Mutations in a nanobody modelled against DNA damage-inducible protein I

The target was DNA damage-inducible protein I from Pseudomonadota.

Target sequence: MRVEITVAKTQTLPPGALDALAEELTRRLNEHFPDDEAHVSVRYASANNLTVMGKGKEAREQVSHILQETWESADDWFPQ

Starting nanobody, numbered sequentially: DVQLVESGGGLVQAGGSLRLSCAASGFTFSESLMYWGRQAPGKGREWVSGIRKSGTVIAYASSVKGRFTISRDNAKNTLYLQMNNLKPEDTALYYCARLARLNMDDPKAPLLHWGQGTQVTVSS

Modelled complex:
């Protein structure tokens, strides 16, 4: 499973935040989809976007939900 | 509605101190990561410091390390920034922020809720 996330360049986030998100989301997706290794990319671009490749529309909805939960728990994984 | 209201800014001589406050409402402050950012005249906004819900400091920007101290009072829903040994280059509009709800279906949705800011001006 390949997951590509972009964040609009206008956001002011701490250094390393996008790498930390990629690492944490990878861990959670591997737990949720144990038979389909996750490869997560998070980068800055012109706009926010979530793309899930190699799966159907239902997988995108599941990944979007897990991403939302990951974001809401940022206290647990935001970089030091 | 999420509201973040900064106060405590002002004009201060170089070497002086100020304590900024950020009053928060409309969300569970005690469960939230909180940040300070600043924007100097003619420049983009920069991250200054962050603090976990526990009161553990995430980090400081290298330009303020050793001079600024972030803290929080969860009982009062208030975030603080103690600024000591202020320099003219610390002159900026100072903002507090929290993470916004994520919306990847909106290409322009903000990832952070920022307050309106409080002005700090450091004269020589």
């Amino acid at each position: 499973m390949r997951v590509e996330i972009t964040v609009a360049k206008t956001q002011t986030l701490p250094p390393g935040a996008l790498d930390a998100l990629a690492e944490e989301l990878t861990r959670r997706l591997n737990e949720h989809f144990p038979d389909d290794e996750a490869h997560v990319s998070v980068r800055y671009a012109s706009a926010n976007n979530l793309t899930v490749m190699g799966k159907g529309k239902e997988a995108r909805e599941q990944v979007s939900h897990i991403l939302q939960e990951t974001w809401e728990s940022a206290d647990d994984w935001f970089p030091q | 509605d999420v509201q973040l209201v900064e106060s405590g800014g002002g004009l201060v001589q170089a070497g002086g101190s100020l304590r900024l406050s950020c009053a928060a409402s409309g969300f569970t402050f005690s469960e939230s990561l909180m940040y300070w950012g600043r924007q100097a005249p003619g420049k983009g906004r920069e991250w200054v410091s962050g603090i976990r819900k526990s009161g553990t400091v995430i980090a400081y920007a290298s330009s303020v390390k050793g001079r600024f101290t972030i803290s929080r009072d969860n009982a009062k829903n208030t975030l603080y920034l103690q600024m000591n040994n202020l320099k003219p280059e610390d002159t900026a509009l100072y903002y507090c922020a929290r993470l916004a709800r994520l919306n990847m279906d909106d290409p322009k949705a903000p990832l952070l809720h920022w307050g309106q800011g409080t002005q700090v001006t450091v004269s020589s």

All structures and effects were computed rather than measured, each effect coming from a comparison of predicted interfaces.

The first candidate carried Asp106Tyr and Leu111Thr in CDR3. The Asp106 backbone had hydrogen-bonded to target Asn48, and Leu111 had rested against target Val7, Gln11 and Trp71. The pair was predicted to impair binding severely, leaving the starting design as the incumbent. Tyr106 only grazed Asn48, and Thr111 retained just Trp71, suggesting that threonine was too small and polar for this largely hydrophobic site.

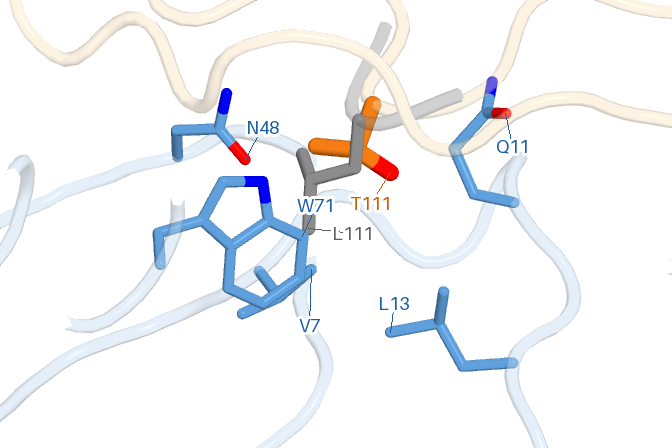
Leu111Thr, with the old side chain in gray, the new in orange, and target Val7, Gln11, Leu13, Asn48 and Trp71 in blue. Dashes in these pictures mark polar contacts in a single prediction; a bond that most other predictions lack is treated as absent in the text.

Arg52Lys in CDR2 was combined with Leu111Phe at the same hydrophobic site. Arg52 had hydrogen-bonded to the backbones of target Asp75 and Phe78. This candidate was predicted to improve binding and became the incumbent. Lys52 touched both residues but bonded only to Phe78. Phe111 kept the leucine's contacts, adding target Leu13 and a backbone hydrogen bond to Trp71. The ring probably filled the site better, although neither mutation was tested alone.

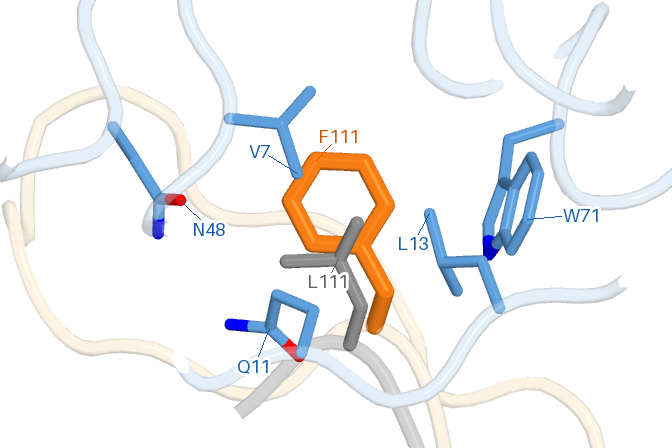
Leu111Phe among target Val7, Gln11, Leu13, Asn48 and Trp71.

Leu99Phe and Leu112Asp replaced CDR3 leucines that had touched target Trp71 and Leu13, respectively. A large impairment of binding was predicted. Phe99 reached target Leu13, Trp71, Ala74 and Phe78, while Asp112 traded Leu13 for a hydrogen bond to target Gln11. Placing a charge at a nonpolar contact may have outweighed the added packing.

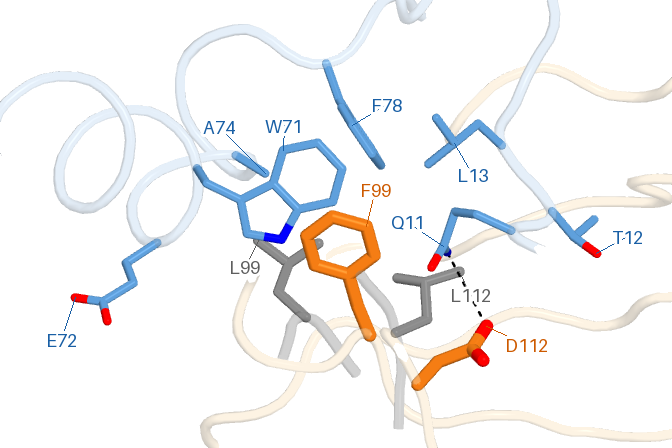
Leu99Phe and Leu112Asp with target Gln11, Leu13, Trp71, Ala74 and Phe78.

The next candidate paired Ile58Ala in CDR2 with Leu102Asp in CDR3. Ile58 had contacted target Phe78, and Leu102 the target's helical Leu67 and Trp71. The mutations were predicted to impair binding greatly. The nanobody shifted on the target, Ala58 made no stable contact, and Asp102 scarcely reached target Gln68. Loss of hydrophobic packing at either site could have been responsible.

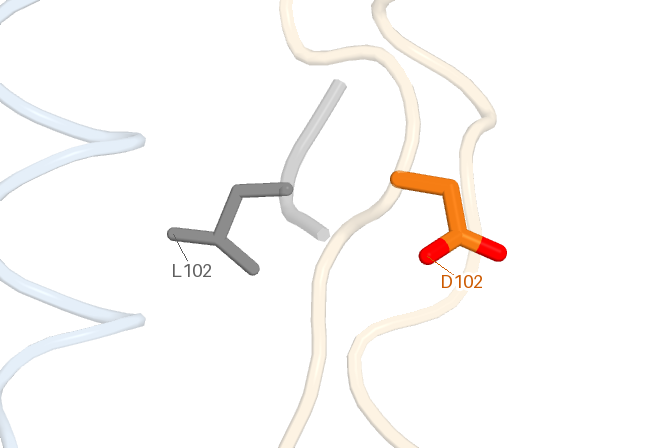
Leu102Asp, with the old binder overlaid on the new pose and no target residue near enough to draw.

Met104Tyr and Asp105Gln altered neighbours in CDR3. Met104 had lain against target Asn48, Asn49, Leu50 and Leu67, while Asp105 had formed a salt bridge with target Arg60. Binding was predicted to be impaired. Tyr104 preserved the methionine's contacts, reached target Ile5 and bonded to the Thr6 backbone, but Gln105 had no lasting partner. The missing salt bridge was a plausible cause.

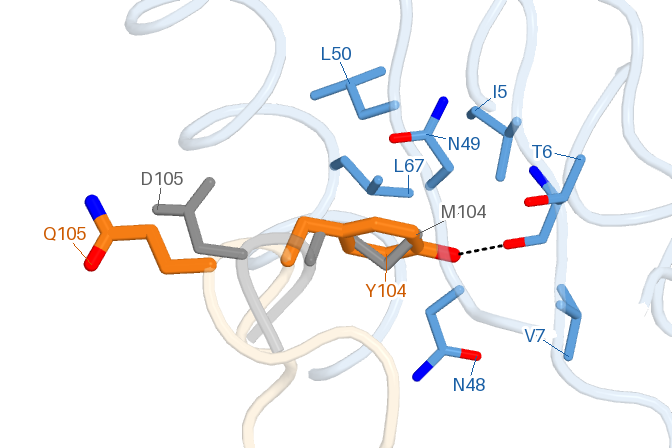
Met104Tyr and Asp105Gln with target Ile5, Thr6, Asn48, Asn49, Leu50 and Leu67.

Pro107Leu was introduced with Phe111Asn. In CDR3, Pro107 had bonded backbone to backbone with target Asn48, and Phe111 had occupied the site between target Val7, Gln11, Leu13 and Trp71. These changes were predicted to impair binding severely. Leu107 touched Asn48 without hydrogen bonding, and Asn111 merely brushed target Thr10. As with threonine, a small polar residue seemed a poor substitute at position 111.

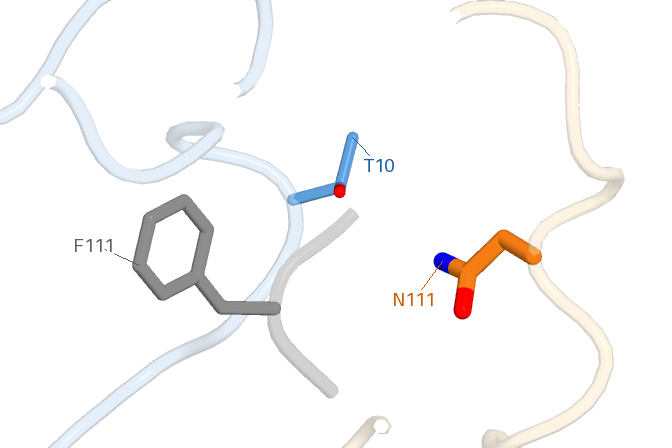
Phe111Asn near target Thr10, with the old binder overlaid on the new pose.

Within CDR2, Lys53Phe accompanied Val57Tyr. Lys53 had touched target Asp75 and bonded to it through its own backbone, whereas Val57 had no persistent contact. The candidate was predicted to impair binding. Phe53 kept both interactions and Tyr57 skimmed target Gln80, but binder Lys52 lost its bond to target Phe78, and binder Thr56 left Gln80. These losses, or removal of a positive charge beside Asp75, may have contributed.

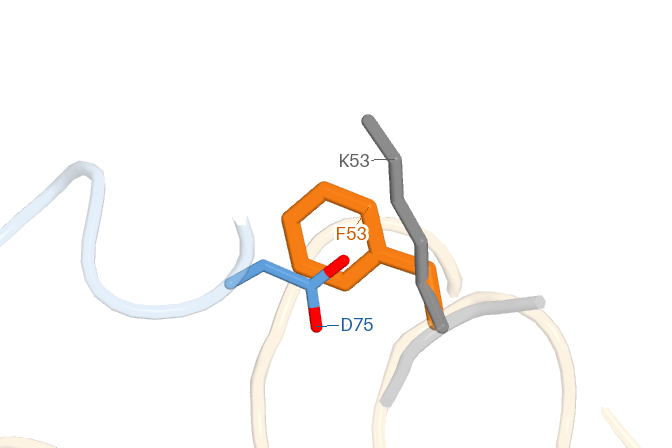
Lys53Phe beside target Asp75.

Leu99Val and Met104Asn shortened side chains that had contacted target Trp71 and the target patch around Leu50 and Leu67, respectively. Predicted binding was greatly impaired. Val99 still met Trp71, but Asn104 left its patch and only grazed target Ser64. Binder Ala100 and Asp106 also lost backbone hydrogen bonds to the target, suggesting a less securely seated CDR3.

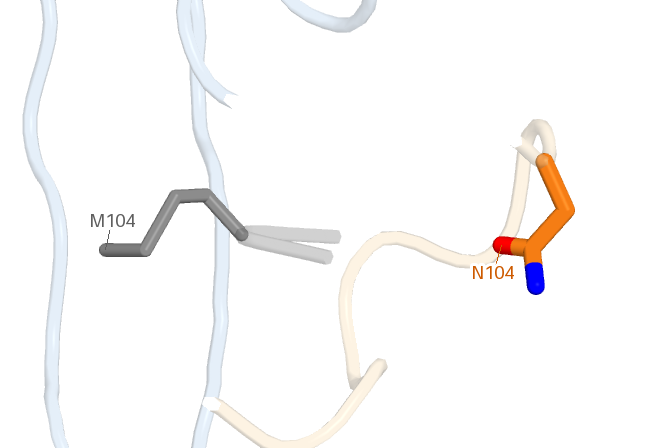
Met104Asn, with the old binder superimposed on the new pose and no target residue within drawing range.

Ile58Val and Asp106Asn came next, at positions that had supplied packing against target Phe78 and a backbone hydrogen bond to target Asn48. Binding was predicted to be essentially unchanged, and the incumbent was retained. Both interactions survived, so neither the extra methyl group at position 58 nor the charge at 106 appeared essential.

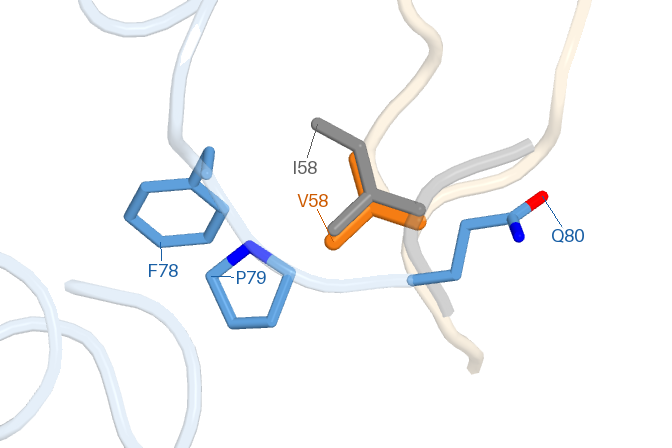
Ile58Val with target Phe78, Pro79 and Gln80.

Leu99Phe was then paired with Met104Gln, again changing the residues that had touched target Trp71 and the Leu50 patch. The predicted effect on binding was about neutral, and neither mutation was kept. Phe99 spread across target Pro14, Trp71, Ala74 and Phe78, Gln104 moved to target His65, and binder Asp105 lost its salt bridge. Gains may have offset losses. The tolerance of Phe99 here also pointed toward Asp112 as the earlier liability.

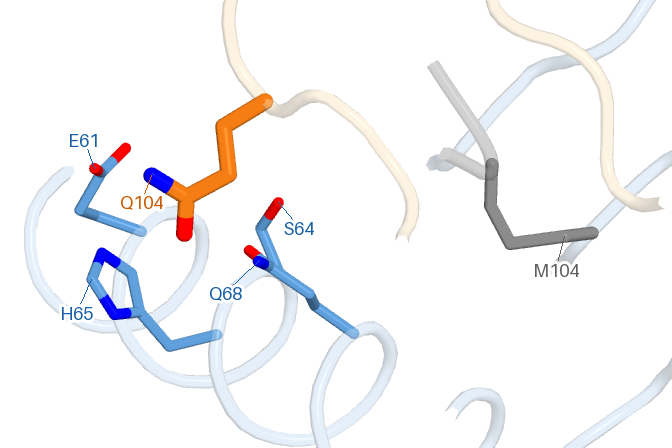
Met104Gln with target Glu61, Ser64, His65 and Gln68, the old binder overlaid on the new pose.

Leu33Pro in CDR1 was tested with Lys53Arg. Both original residues had contacted target Asp75, and Leu33 also Ala74. No appreciable change in binding was predicted, so the incumbent stood. Pro33 touched only Asp75, while Arg53 formed salt bridges with target Asp75 and Asp76. Any benefit was perhaps cancelled by losses elsewhere, including the salt bridge from binder Arg101 to target Glu72.

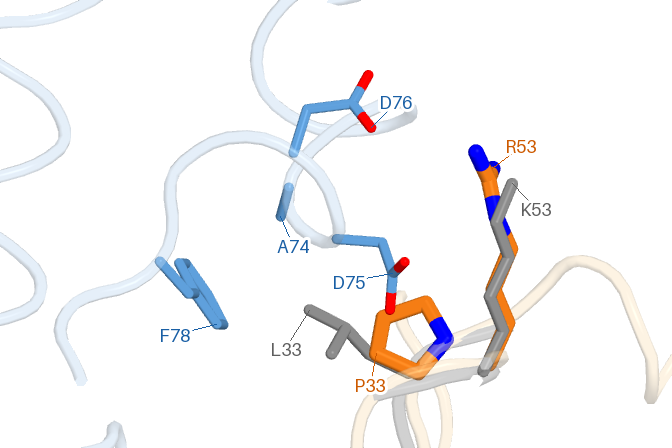
Lys53Arg and Leu33Pro with target Ala74, Asp75, Asp76 and Phe78.

Lys52Phe and Ile58Trp placed aromatic rings in CDR2. Both old side chains had met target Phe78, with Lys52 also bonding to its backbone and touching target Asp75. The combination was predicted to impair binding sharply. Phe52 contacted target Asp75, Phe78 and Gln80, and Trp58 contacted Pro14 and Phe78. Broader packing apparently could not replace the lysine's hydrogen bond or charge, though crowding was also possible.

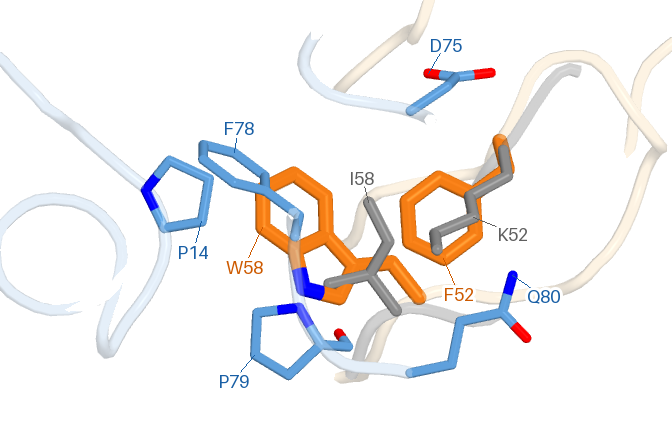
Lys52Phe and Ile58Trp with target Pro14, Asp75, Phe78, Pro79 and Gln80.

Another candidate joined Ile58Val, at the contact with target Phe78, to Met104Val, where methionine had spanned target Asn48, Asn49, Leu50 and Leu67. It was predicted to impair binding. Val58 made only glancing contacts, Val104 kept just Leu50 and Leu67, and binder Pro107 lost a hydrogen bond to Asn48. Because Ile58Val had been tolerated before, the short, branched residue at 104 was the likelier cause.

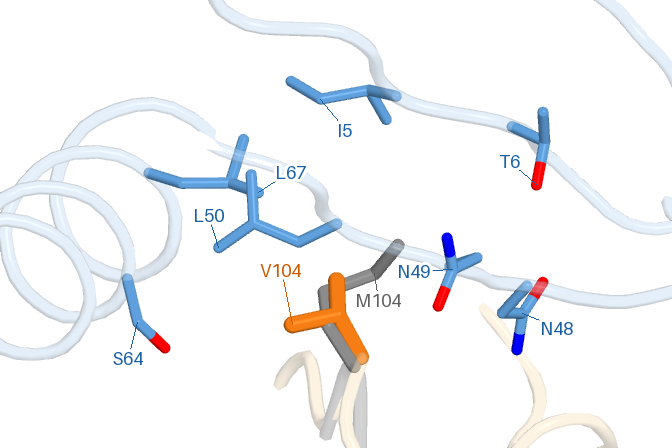
Met104Val with target Asn48, Asn49, Leu50 and Leu67.

Lys53His and Leu112Ile changed residues that had rested on target Asp75 and Leu13, respectively. An improvement in binding was predicted, and both mutations entered the incumbent. His53 added a side-chain hydrogen bond to Asp75, Ile112 retained Leu13, and binder framework Trp47 gained bonds to the backbones of target Thr12 and Leu13. The added hydrogen bonding may have helped, but the mutations' contributions could not be separated.

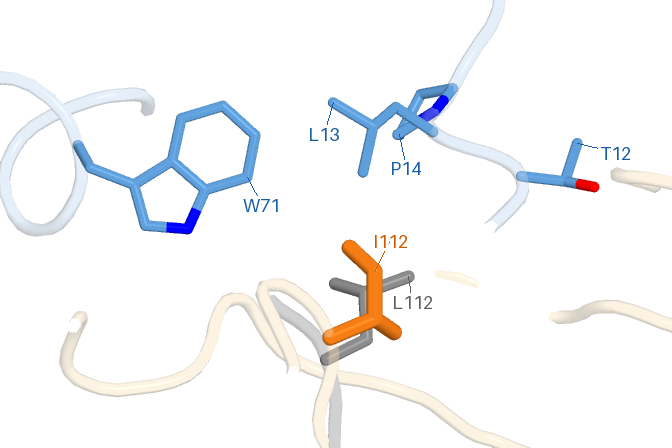
Leu112Ile with target Thr12, Leu13, Pro14 and Trp71.

Lys52Ala was combined with Asp106Asn. Lys52 had touched target Asp75 and bonded to the Phe78 backbone, while the Asp106 backbone had bonded to target Asn48. Binding was predicted to be severely impaired. Asn106 kept its bond, whereas Ala52 lost Phe78 and hardly reached Asp75. Since Asp106Asn had appeared in a neutral candidate, removal of the long, charged lysine probably accounted for the decline.

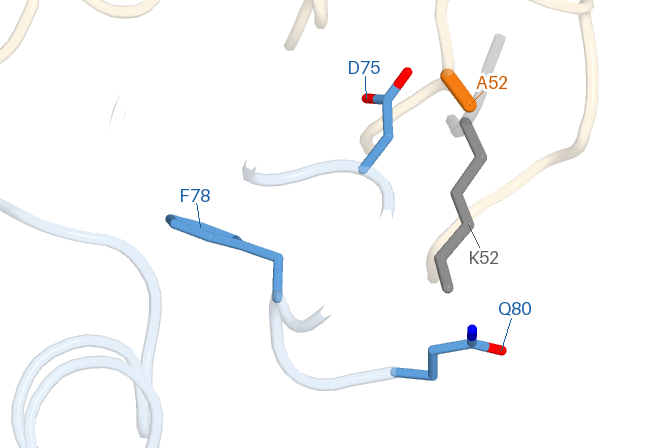
Lys52Ala with target Asp75, Phe78 and Gln80.

In CDR3, Leu99Pro accompanied Ala109Gly. Leu99 had contacted target Trp71 and Phe78, and the Ala109 backbone had bonded to target Gln11 and Asn48. The pair was predicted to improve binding and was carried forward. Pro99 touched only Trp71, and Gly109 kept both bonds. Binder Ile58 regained target Phe78, and framework Arg45 replaced Trp47 at target Thr12. The contacts did not clearly explain the gain, which might have reflected altered loop geometry.

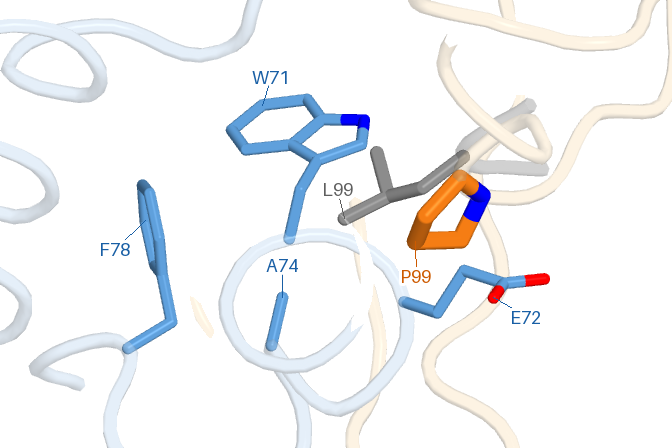
Leu99Pro with target Trp71, Glu72, Ala74 and Phe78.

His53Lys and Phe111Leu restored two starting residues. His53 had hydrogen-bonded to target Asp75, and Phe111 had lain against target Val7, Gln11, Asn48 and Trp71. The reversion was predicted to impair binding greatly. Lys53 lacked the side-chain bond, Leu111 touched target Leu13 instead of Asn48, and binder Arg101 lost its packing against target Gln68 and Glu72. This supported a contribution from the histidine, the phenylalanine or both.

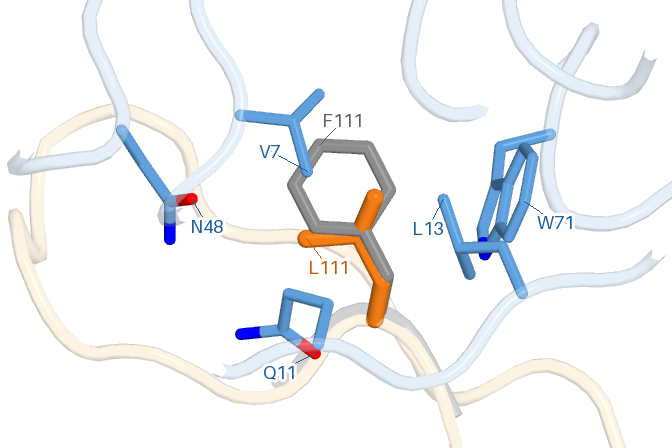
Phe111Leu among target Val7, Gln11, Leu13, Asn48 and Trp71.

The best design overall carried Arg52Lys, Lys53His, Leu99Pro, Ala109Gly, Leu111Phe and Leu112Ile, which together were predicted to improve binding greatly over the starting nanobody.

Final sequence: DVQLVESGGGLVQAGGSLRLSCAASGFTFSESLMYWGRQAPGKGREWVSGIKHSGTVIAYASSVKGRFTISRDNAKNTLYLQMNNLKPEDTALYYCARPARLNMDDPKGPFIHWGQGTQVTVSS

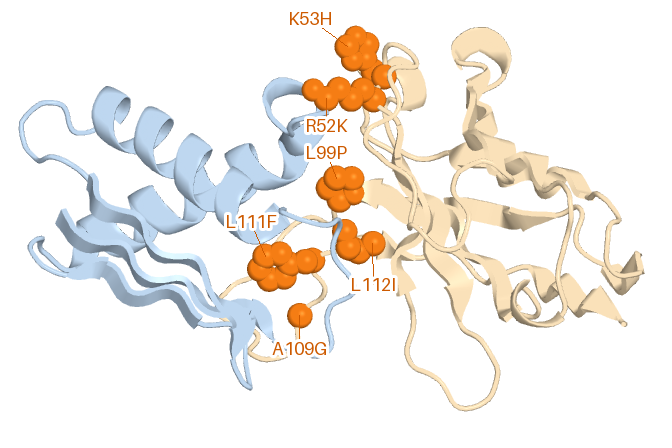
The final complex, with the target in pale blue, the binder in pale orange and side chains that differ from the start as orange spheres.

The predictions favored a binder whose CDR3 covered the target's nonpolar surface, with phenylalanine at 111 against target Val7 and Trp71, leucine at 102 against Leu67 and Trp71, and an aliphatic residue at 112 against Leu13. Binder Met104 reached the Leu50 patch, Asp105 paired with target Arg60, and the backbone at 106, 107 and 109 engaged target Asn48. Proline at 99 and glycine at 109 were favored as a pair. In CDR2, the preference was for hydrogen-bond donors, with lysine at 52 facing the target Phe78 backbone and histidine at 53 facing Asp75.

With the caveat that every mutation had a partner, the predictions disfavored small polar residues at binder position 111, aspartate at 102 or 112, alanine or phenylalanine at 52, and short side chains at 104. They also argued against adding bulk at the expense of an existing hydrogen bond or salt bridge.